# Shaping a minibinder against acyloxyacyl hydrolase

Let's begin with a histidine. It sits on a strand of our target, acyloxyacyl hydrolase from Pseudomonadota, where a greasy surface meets a polar patch. Facing it is a 78-residue helical minibinder.

Target sequence, possibly a single domain: MPHPASTSVTSLAWRALIRHRLLLAFLMLGMSGGVAKAVNIDLTAGASVTSGERSTSVAAMDVLSTTRQWKGIAVQPDVGLSYVSARQHQGGDFDQGVWVAAAGIRLPELWHHVFFSFQVAAATPRTPALSSTQQLVSSLGWSHHGFVILVRHISNGSTRKPNLGETMLLAGVDRKMP

Starting binder: DDDDDDEDDEEEERRREILKPLLLEFFVNFFFFQVYVDYYNYLKDNGDDDDEVVEEVREAIIIQLINMIITIISILQL

Backbone model:
């Protein structure tokens, strides 16, 4: 009975499809908004921390598209790319920088120019802080007069261990597209 | 009849003014909940013996979860 090999391959294929479907759906939703019309671009940089390690530098870009309404609350598709620098002097597990590509939504202007954003992301390569190719990104920030500052947390929601997460403080500029 | 339309618009504006702070409160708690859960799991997995720190982190997670539940219930009542 060639039970284990056939079943294992099929199960792995379904798990990969399920994991990547959510990411693909969020990326396609964000790219559809971005392709239709990009309204704002955020360019930010700053520092990130994780448990048991020194801080590292981060650069990020987010493309925001046309605002939509949900019960009078503005919602924007938000497609982002971040680079988390290596922590080379901390040892082997953090020797490479990590690229994070994300898509999701932003709720701009919740209260006095404060926004919240939630995205699903793909990250590569893995680190103990970003230990899965699929990640969740939450951001809380403030944006006014072309200036933006935010805190961001990236982790896999404890679906894979270790899951130390990256917590970052970013600041930069928000530019409107013509 | 037209007065009813104006009153409906004012009520919707009032709901949005109440809804936005509730959403902000929920998402602030959600953000810190994620951070604290990851930190709690780090402390537990690495065998840290500082029971006081572990208890403080766990209490913060519970408070954040309770606040999220309360704010969700409040949002649903709008």
């Amino acid at each position: 009975m060639p039970h284990p090999a056939s079943t294992s391959v099929t199960s792995l294929a379904w798990r990969a499809l399920i994991r990547h479907r959510l990411l693909l759906a969020f990326l396609m939703l964000g790219m559809s908004g971005g392709v239709a019309k990009a309204v704002n671009i955020d360019l930010t940089a700053g520092a990130s921390v994780t448990s048991g390690e020194r801080s590292t530098s981060v650069a990020a870009m987010d493309v925001l598209s046309t605002t939509r309404q949900w019960k009078g609350i503005a919602v924007q598709p938000d497609v982002g790319l971040s680079y988390v620098s290596a922590r080379q002097h901390q040892g082997g597990d953090f020797d490479q920088g990590v690229w994070v590509a994300a898509a999701g939504i932003r709720l701009p202007e919740l209260w006095h120019h404060v926004f919240f954003s939630f995205q699903v992301a793909a990250a590569t390569p893995r680190t103990p802080a970003l230990s899965s190719t699929q990640q969740l990104v939450s951001s809380l920030g403030w944006s006014h007069h072309g200036f933006v500052i935010l805190v961001r947390h990236i982790s896999n929601g404890s679906t894979r261990k270790p899951n130390l997460g990256e917590t970052m403080l970013l600041a930069g500029v928000d530019r409107k597209m013509p | 009849d037209d007065d009813d339309d104006d009153e409906d618009d004012e009520e919707e504006e009032r709901r949005r003014e109440i809804l936005k702070p509730l959403l902000l409160e929920f998402f602030v708690n959600f953000f810190f909940f994620q951070v604290y859960v990851d930190y709690y799991n780090y402390l537990k997995d690495n065998g840290d013996d500082d029971d006081e720190v572990v208890e403080e982190v766990r209490e913060a997670i519970i408070i954040q979860l309770i606040n999220m539940i309360i704010t969700i219930i409040s949002i649903l009542q709008l």

That histidine is the target's H153, and the binder's first helix runs across it. Every structure and binding outcome we'll see is a computational estimate, and none has been measured. Mutations are always in the binder, and each variant is compared with its parent, the best design so far.

## 1. L23V+L24Q+F30D+Y42F

The L23V+L24Q+F30D+Y42F change seems to hurt predicted binding badly, leaving no reliable pose. In the parent, binder L23, L24 and F30 cover target I73, L110, W111, F116 and F118. Putting an amide and a charge against that greasy surface is probably costly, though Y42 also loses its hydroxyl.

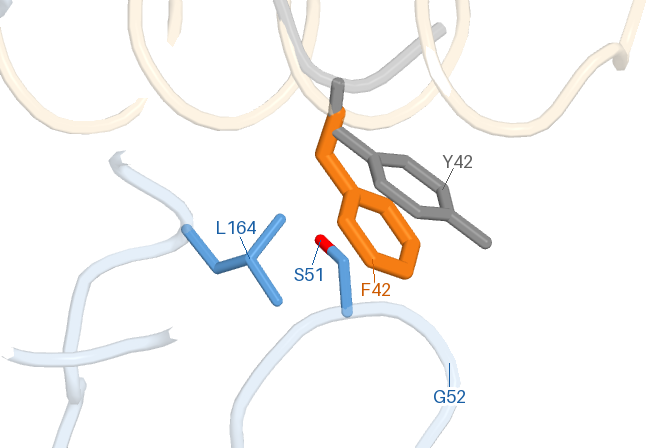
Y42F near target S51, G52 and L164, laid onto the parent's pose, with old side chains gray, new ones orange and target residues blue. The close-ups each come from a single predicted structure, whose polar contacts are dashed; the text goes by what most predictions agree on, which may be fewer bonds.

## 2. R16Y+Y39Q+D45L

Following R16Y+Y39Q+D45L, this binder is expected to bind less tightly. Y16 adds contact with target K71, and Q39 hydrogen-bonds to target S51. But L45 trades the salt bridge to target K161 for contact with P162, a loss that may outweigh those gains.

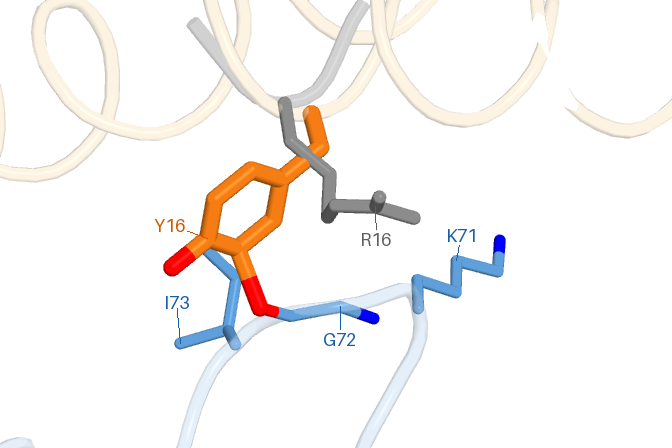
R16Y beside target K71, G72 and I73.

## 3. L23F+V35A+D38Q

Benchmarked against the parent, L23F+V35A+D38Q ranks far lower for predicted binding, and its placement is uncertain. The parent's V35 rests on target H153, while D38 hydrogen-bonds to H153, S155 and N163. A smaller residue and a longer, neutral one could unsettle this patch, as could the added bulk at 23.

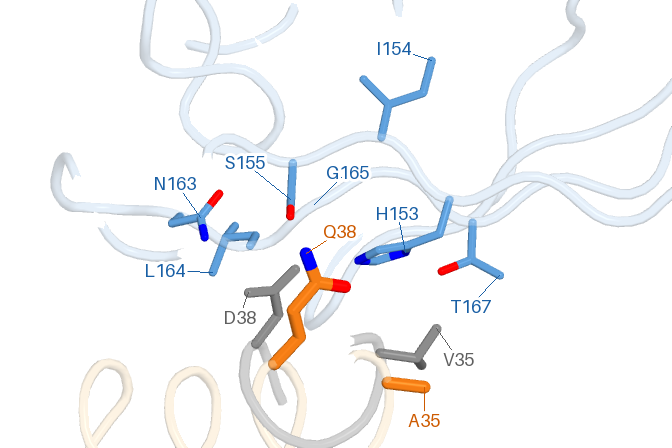
D38Q and V35A near target H153, S155 and N163, laid onto the parent's pose.

## 4. L24Y+Y39A

Here L24Y+Y39A lowers predicted binding. Y24 keeps target W111 and reaches V114, while A39 gives up a glancing touch on target S51. These contacts don't readily explain the drop.

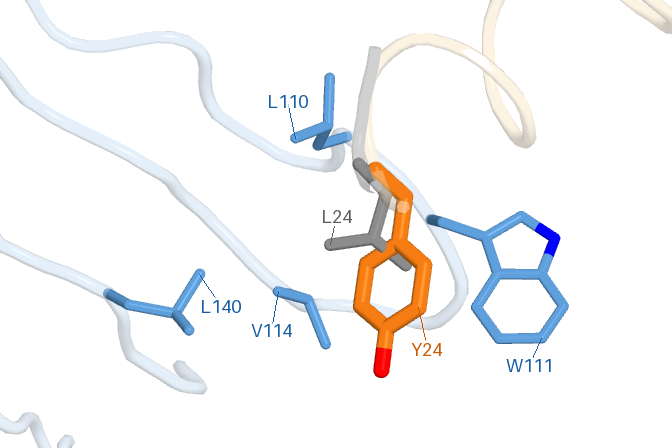
L24Y among target L110, W111, V114 and L140.

## 5. K20T+Y39K+Y42L

With K20T+Y39K+Y42L in place, the target is predicted to be engaged far worse than by the parent, with no dependable pose. The parent's K20 lies against target I73, and its Y42 against S51 and L164. Shorter side chains may fall short of both spots.

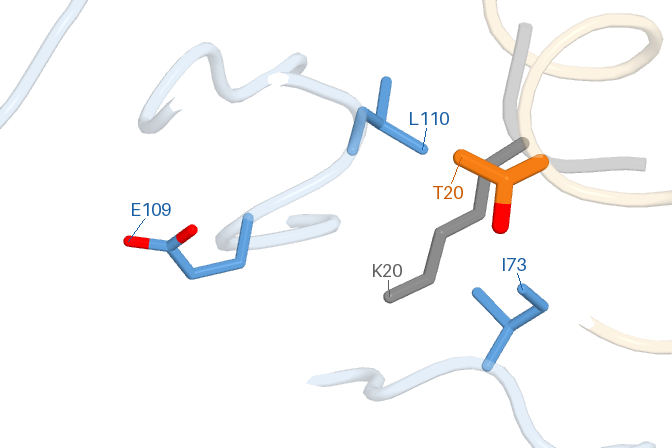
K20T near target I73, E109 and L110.

## 6. P21L+F27L+Y39K+I75M

The P21L+F27L+Y39K+I75M change seems to help predicted binding, and this becomes our parent. L21 reaches target W111, which the proline did not, and leucine generally suits a helix better. L27 keeps target F116 but lets go of L107. Neither K39 nor M75, on the second helix, holds a contact. Position 21 is a plausible source of the gain, but it isn't isolated.

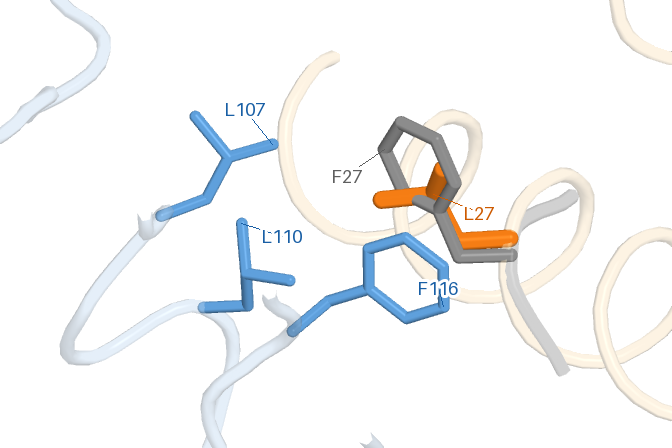
F27L beside target L107, L110 and F116.

## 7. L19I+D38L+N41T

Following L19I+D38L+N41T, we expect much weaker binding, and the model cannot place the binder with confidence. Leucine cannot make D38's hydrogen bonds, and threonine may be too short for N41's bond to target S158. Those losses are likely culprits, although L19's contact with target I73 is also at stake.

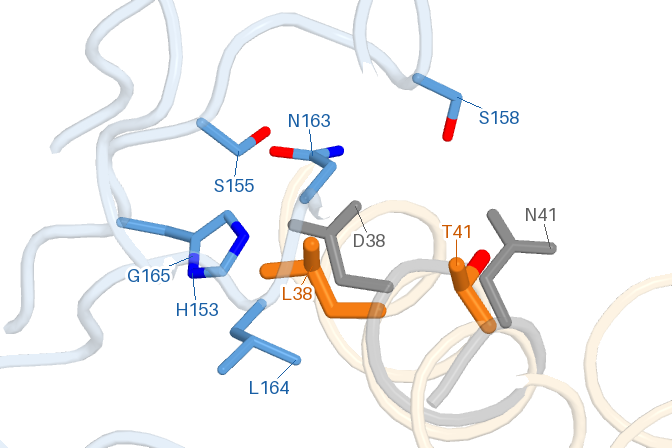
D38L and N41T near target H153, S155, S158 and N163, laid onto the parent's pose.

## 8. R16E+Q34L

Benchmarked against the parent, R16E+Q34L ranks far lower for computed binding, without a trustworthy pose. Leucine cannot replace Q34's hydrogen bond to target S138, and glutamate reverses the charge beside target G72. Either could matter.

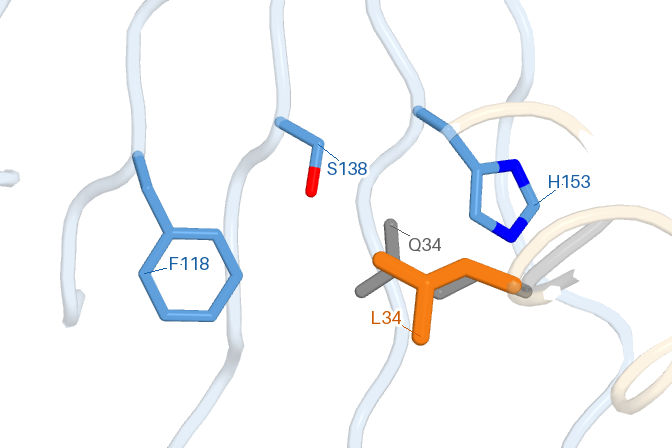
Q34L near target F118, S138 and H153.

## 9. V37F+N46I+E59N

Here V37F+N46I+E59N raises predicted binding, so we carry all three forward. V37 only grazes target S158, whereas the larger F37 settles against it. Positions 46 and 59 make no lasting contact before or after. The ring may help by covering more of that loop, though the credit could be shared.

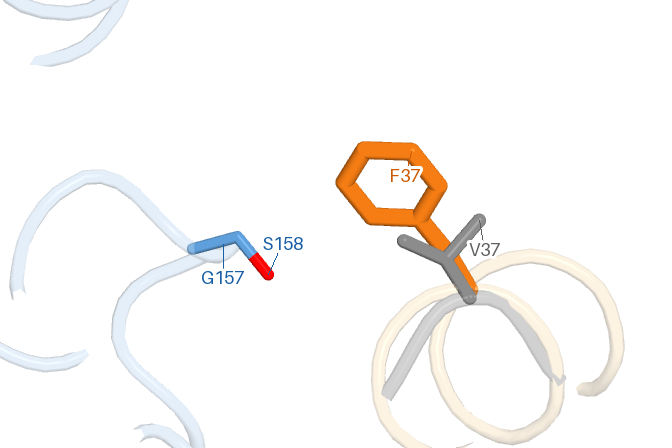
V37F beside target G157 and S158.

## 10. L19F+L23I+F31V+Y42T

With L19F+L23I+F31V+Y42T in place, modelled engagement is far worse, and no convincing pose emerges. The parent's F31 spreads over target F116, S138, V151, R152 and H153. Valine probably cannot fill that space, and threonine at 42 removes another ring.

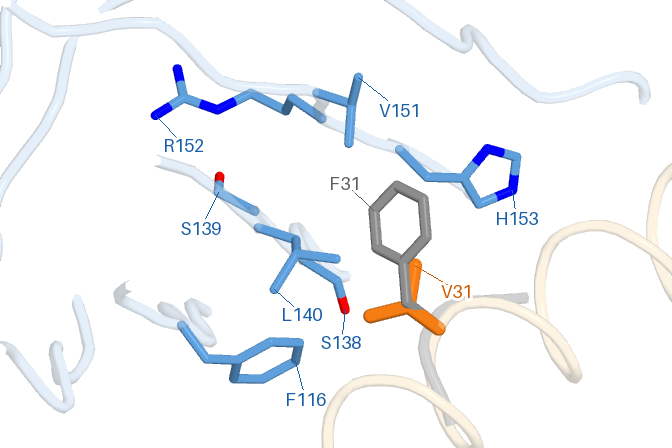
F31V near target F116, S138, V151, R152 and H153, laid onto the parent's pose.

## 11. D48S+T71S

The D48S+T71S change seems to help predicted binding, giving us a new parent. Neither position, one in a loop and one on the second helix, holds onto the target. Elsewhere, binder L24 gains target V114, K39 meets target S51 and hydrogen-bonds to its backbone, and F31 loses target F116. The effect looks indirect, perhaps a small shift in how the helix sits.

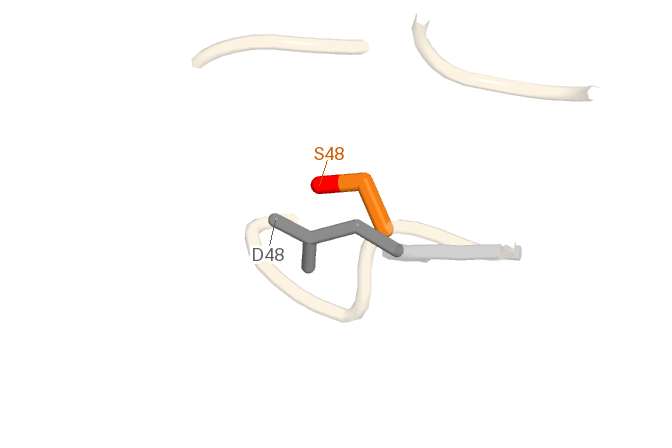
D48S, with no target residue close enough to draw.

## 12. L24R+Q34K+K39R

Following L24R+Q34K+K39R, binding is predicted to be far weaker, with the pose unresolved. Arginine brings charge to where L24 nestles among target L110, W111 and V114, probably a poor match. The other mutations put hydrogen bonds to target S138 and S51 at risk.

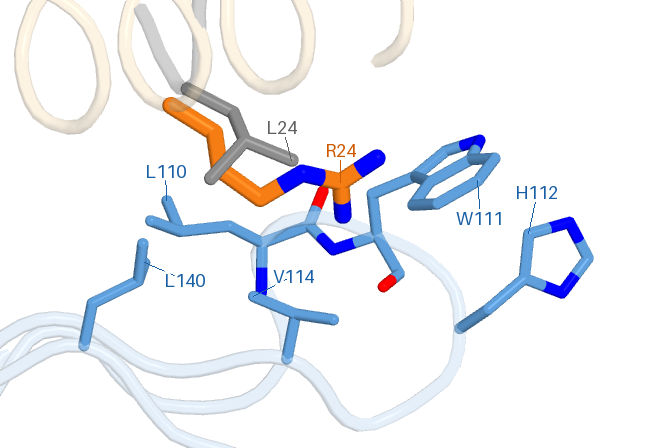
L24R near target L110, W111 and V114, laid onto the parent's pose.

## 13. L24V+L27R+F30M+F31L

Benchmarked against the parent, L24V+L27R+F30M+F31L ranks far lower for predicted binding and finds no reliable placement. Arginine replaces a leucine facing target F116, position 24 shrinks, and the rings at 30 and 31 disappear. Together, these likely dismantle the hydrophobic center of the interface.

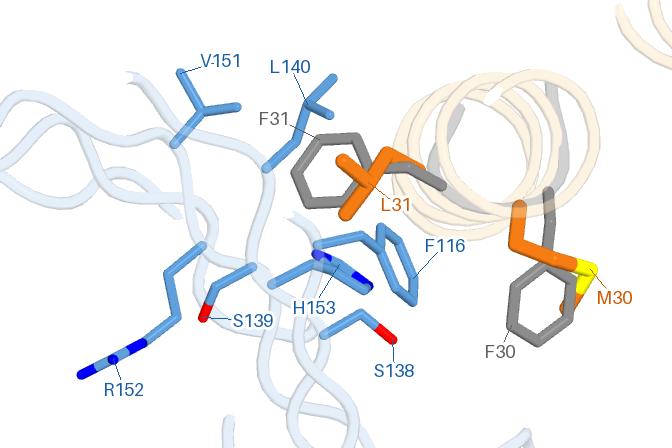
F31L and F30M near target F116, L140, V151 and H153, laid onto the parent's pose.

## 14. V35N+D45Y

Here V35N+D45Y sharply lowers predicted binding. N35 leaves target H153 to hydrogen-bond with T167, and Y45 exchanges the salt bridge to target K161 for contact with P162 and L164. Further along, binder L24 and V28 lose hydrophobic contacts, though F31 and Q34 gain partners. The new interactions apparently don't repay the old ones.

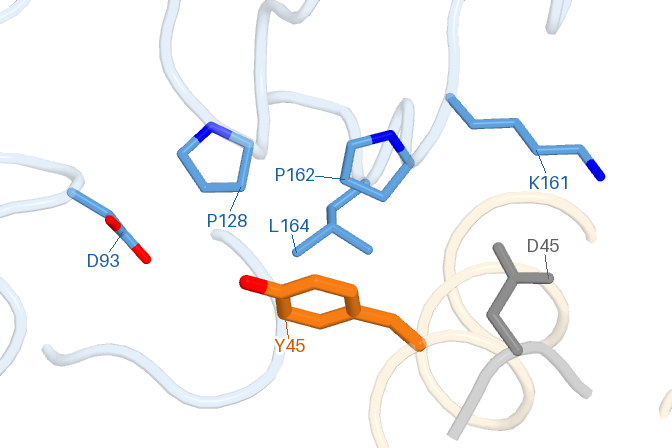
D45Y near target K161, P162 and L164.

## 15. F31M+Y42F

With F31M+Y42F in place, the target is predicted to be engaged far worse. M31 picks up target F116, S139 and L140 but loses H153. F42 keeps target S51 and L164 but loses G52. Binder K20 and F30 also shed contacts, and K39's hydrogen bond goes. Conservative as they look, these mutations may unseat the helix.

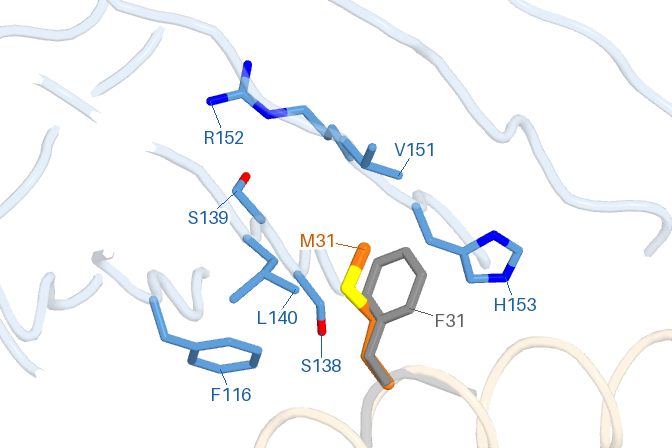
F31M near target F116, L140, V151 and H153, with the parent laid onto the new pose.

## 16. R16A+L24A+D38N

The R16A+L24A+D38N change seems to hurt predicted binding. A16 no longer reaches target G72, and A24 keeps only target L110. N38 hydrogen-bonds to target S51 and the backbone of N163, but merely touches H153 and loses S155. Both the trimmed side chains and the rearranged bonds could contribute.

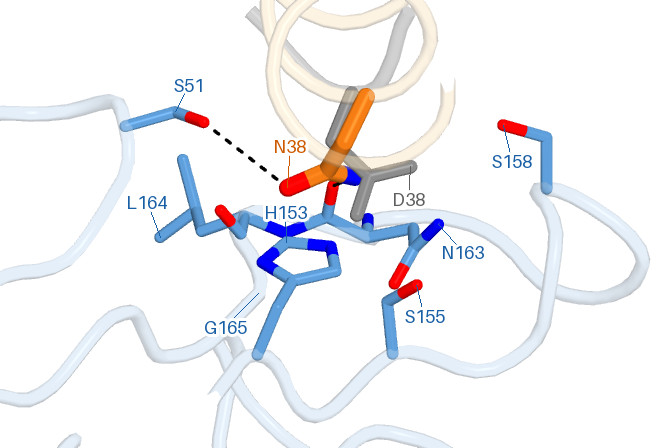
D38N among target S51, H153, S155 and N163.

## 17. L24F+L27H+V28A+F30Q

Following L24F+L27H+V28A+F30Q, we expect far weaker binding, and the pose is uncertain. Histidine and glutamine bring polar groups to positions facing target F116 and F118, while alanine shortens the reach toward target L140. That probably spoils the hydrophobic fit, whatever F24 offers.

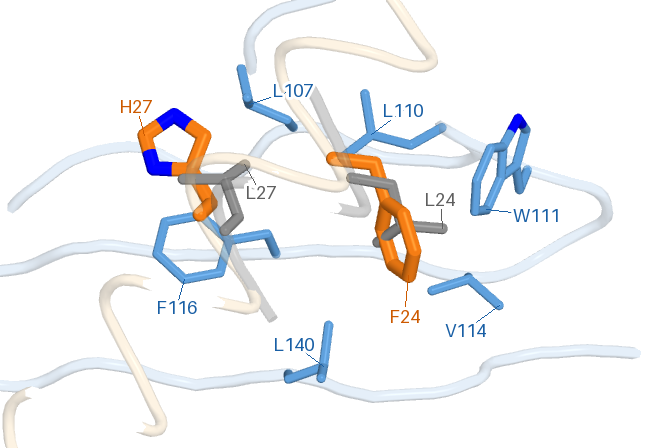
L24F and L27H near target L110, W111, V114 and F116.

## 18. L21V+L23I+D38E

Benchmarked against the parent, L21V+L23I+D38E ranks lower for predicted binding. V21 just brushes target W111, while I23 keeps target I73. E38 retains hydrogen bonds to target H153 and S155 but not N163, and binder K39 loses its bond too. Keeping the charge may not be enough when the side chain grows longer.

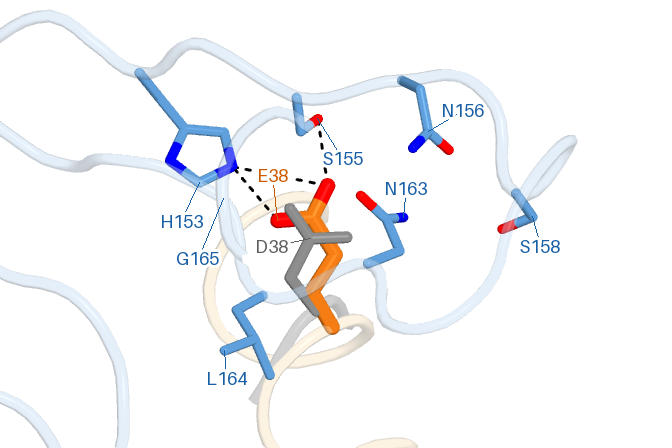
D38E near target H153, S155 and N163.

## What this target wants

Our best design is variant 11, which carries P21L+F27L+V37F+Y39K+N46I+D48S+E59N+T71S+I75M. Its interface is modelled with confidence, and its predicted binding is far better than the start's.

Final binder: DDDDDDEDDEEEERRREILKLLLLEFLVNFFFFQVYFDKYNYLKDIGSDDDEVVEEVRNAIIIQLINMIISIISMLQL

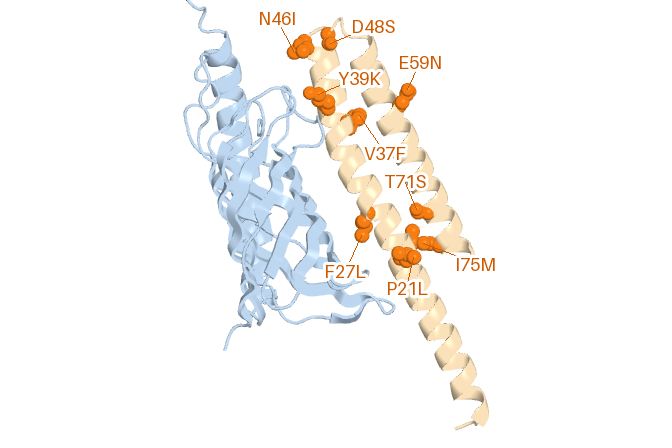
The final complex, with the target pale blue, the binder pale orange and side chains that differ from the start as orange spheres.

Because the mutations come in groups, we read these lessons as patterns. The predictions favor one long helix with a hydrophobic stretch followed by a more polar one. Binder leucines at 21, 23, 24 and 27 cover target I73, L110, W111, V114 and F116, with V28 on target L140. The binder's F30 lies over target F116 and F118, and its F31 and V35 meet target H153.

Toward the polar end, they favor Q34 bonding to target S138 and a short, acidic D38 bonding to target H153, S155 and N163. The binder's N41 pairs with target S158, K39 and Y42 meet target S51, and D45 forms the salt bridge to target K161. A ring at 37 is also compatible with better predicted binding.

They disfavor polar or charged groups in the hydrophobic stretch, losing the rings at 30 and 31 or the tyrosine at 42, and trading hydrogen bonds or the salt bridge for greasy contact. Every variant that replaces D38 falls behind, even with asparagine or glutamate. The predicted gains come in variants that keep this polar network and alter mostly its surroundings.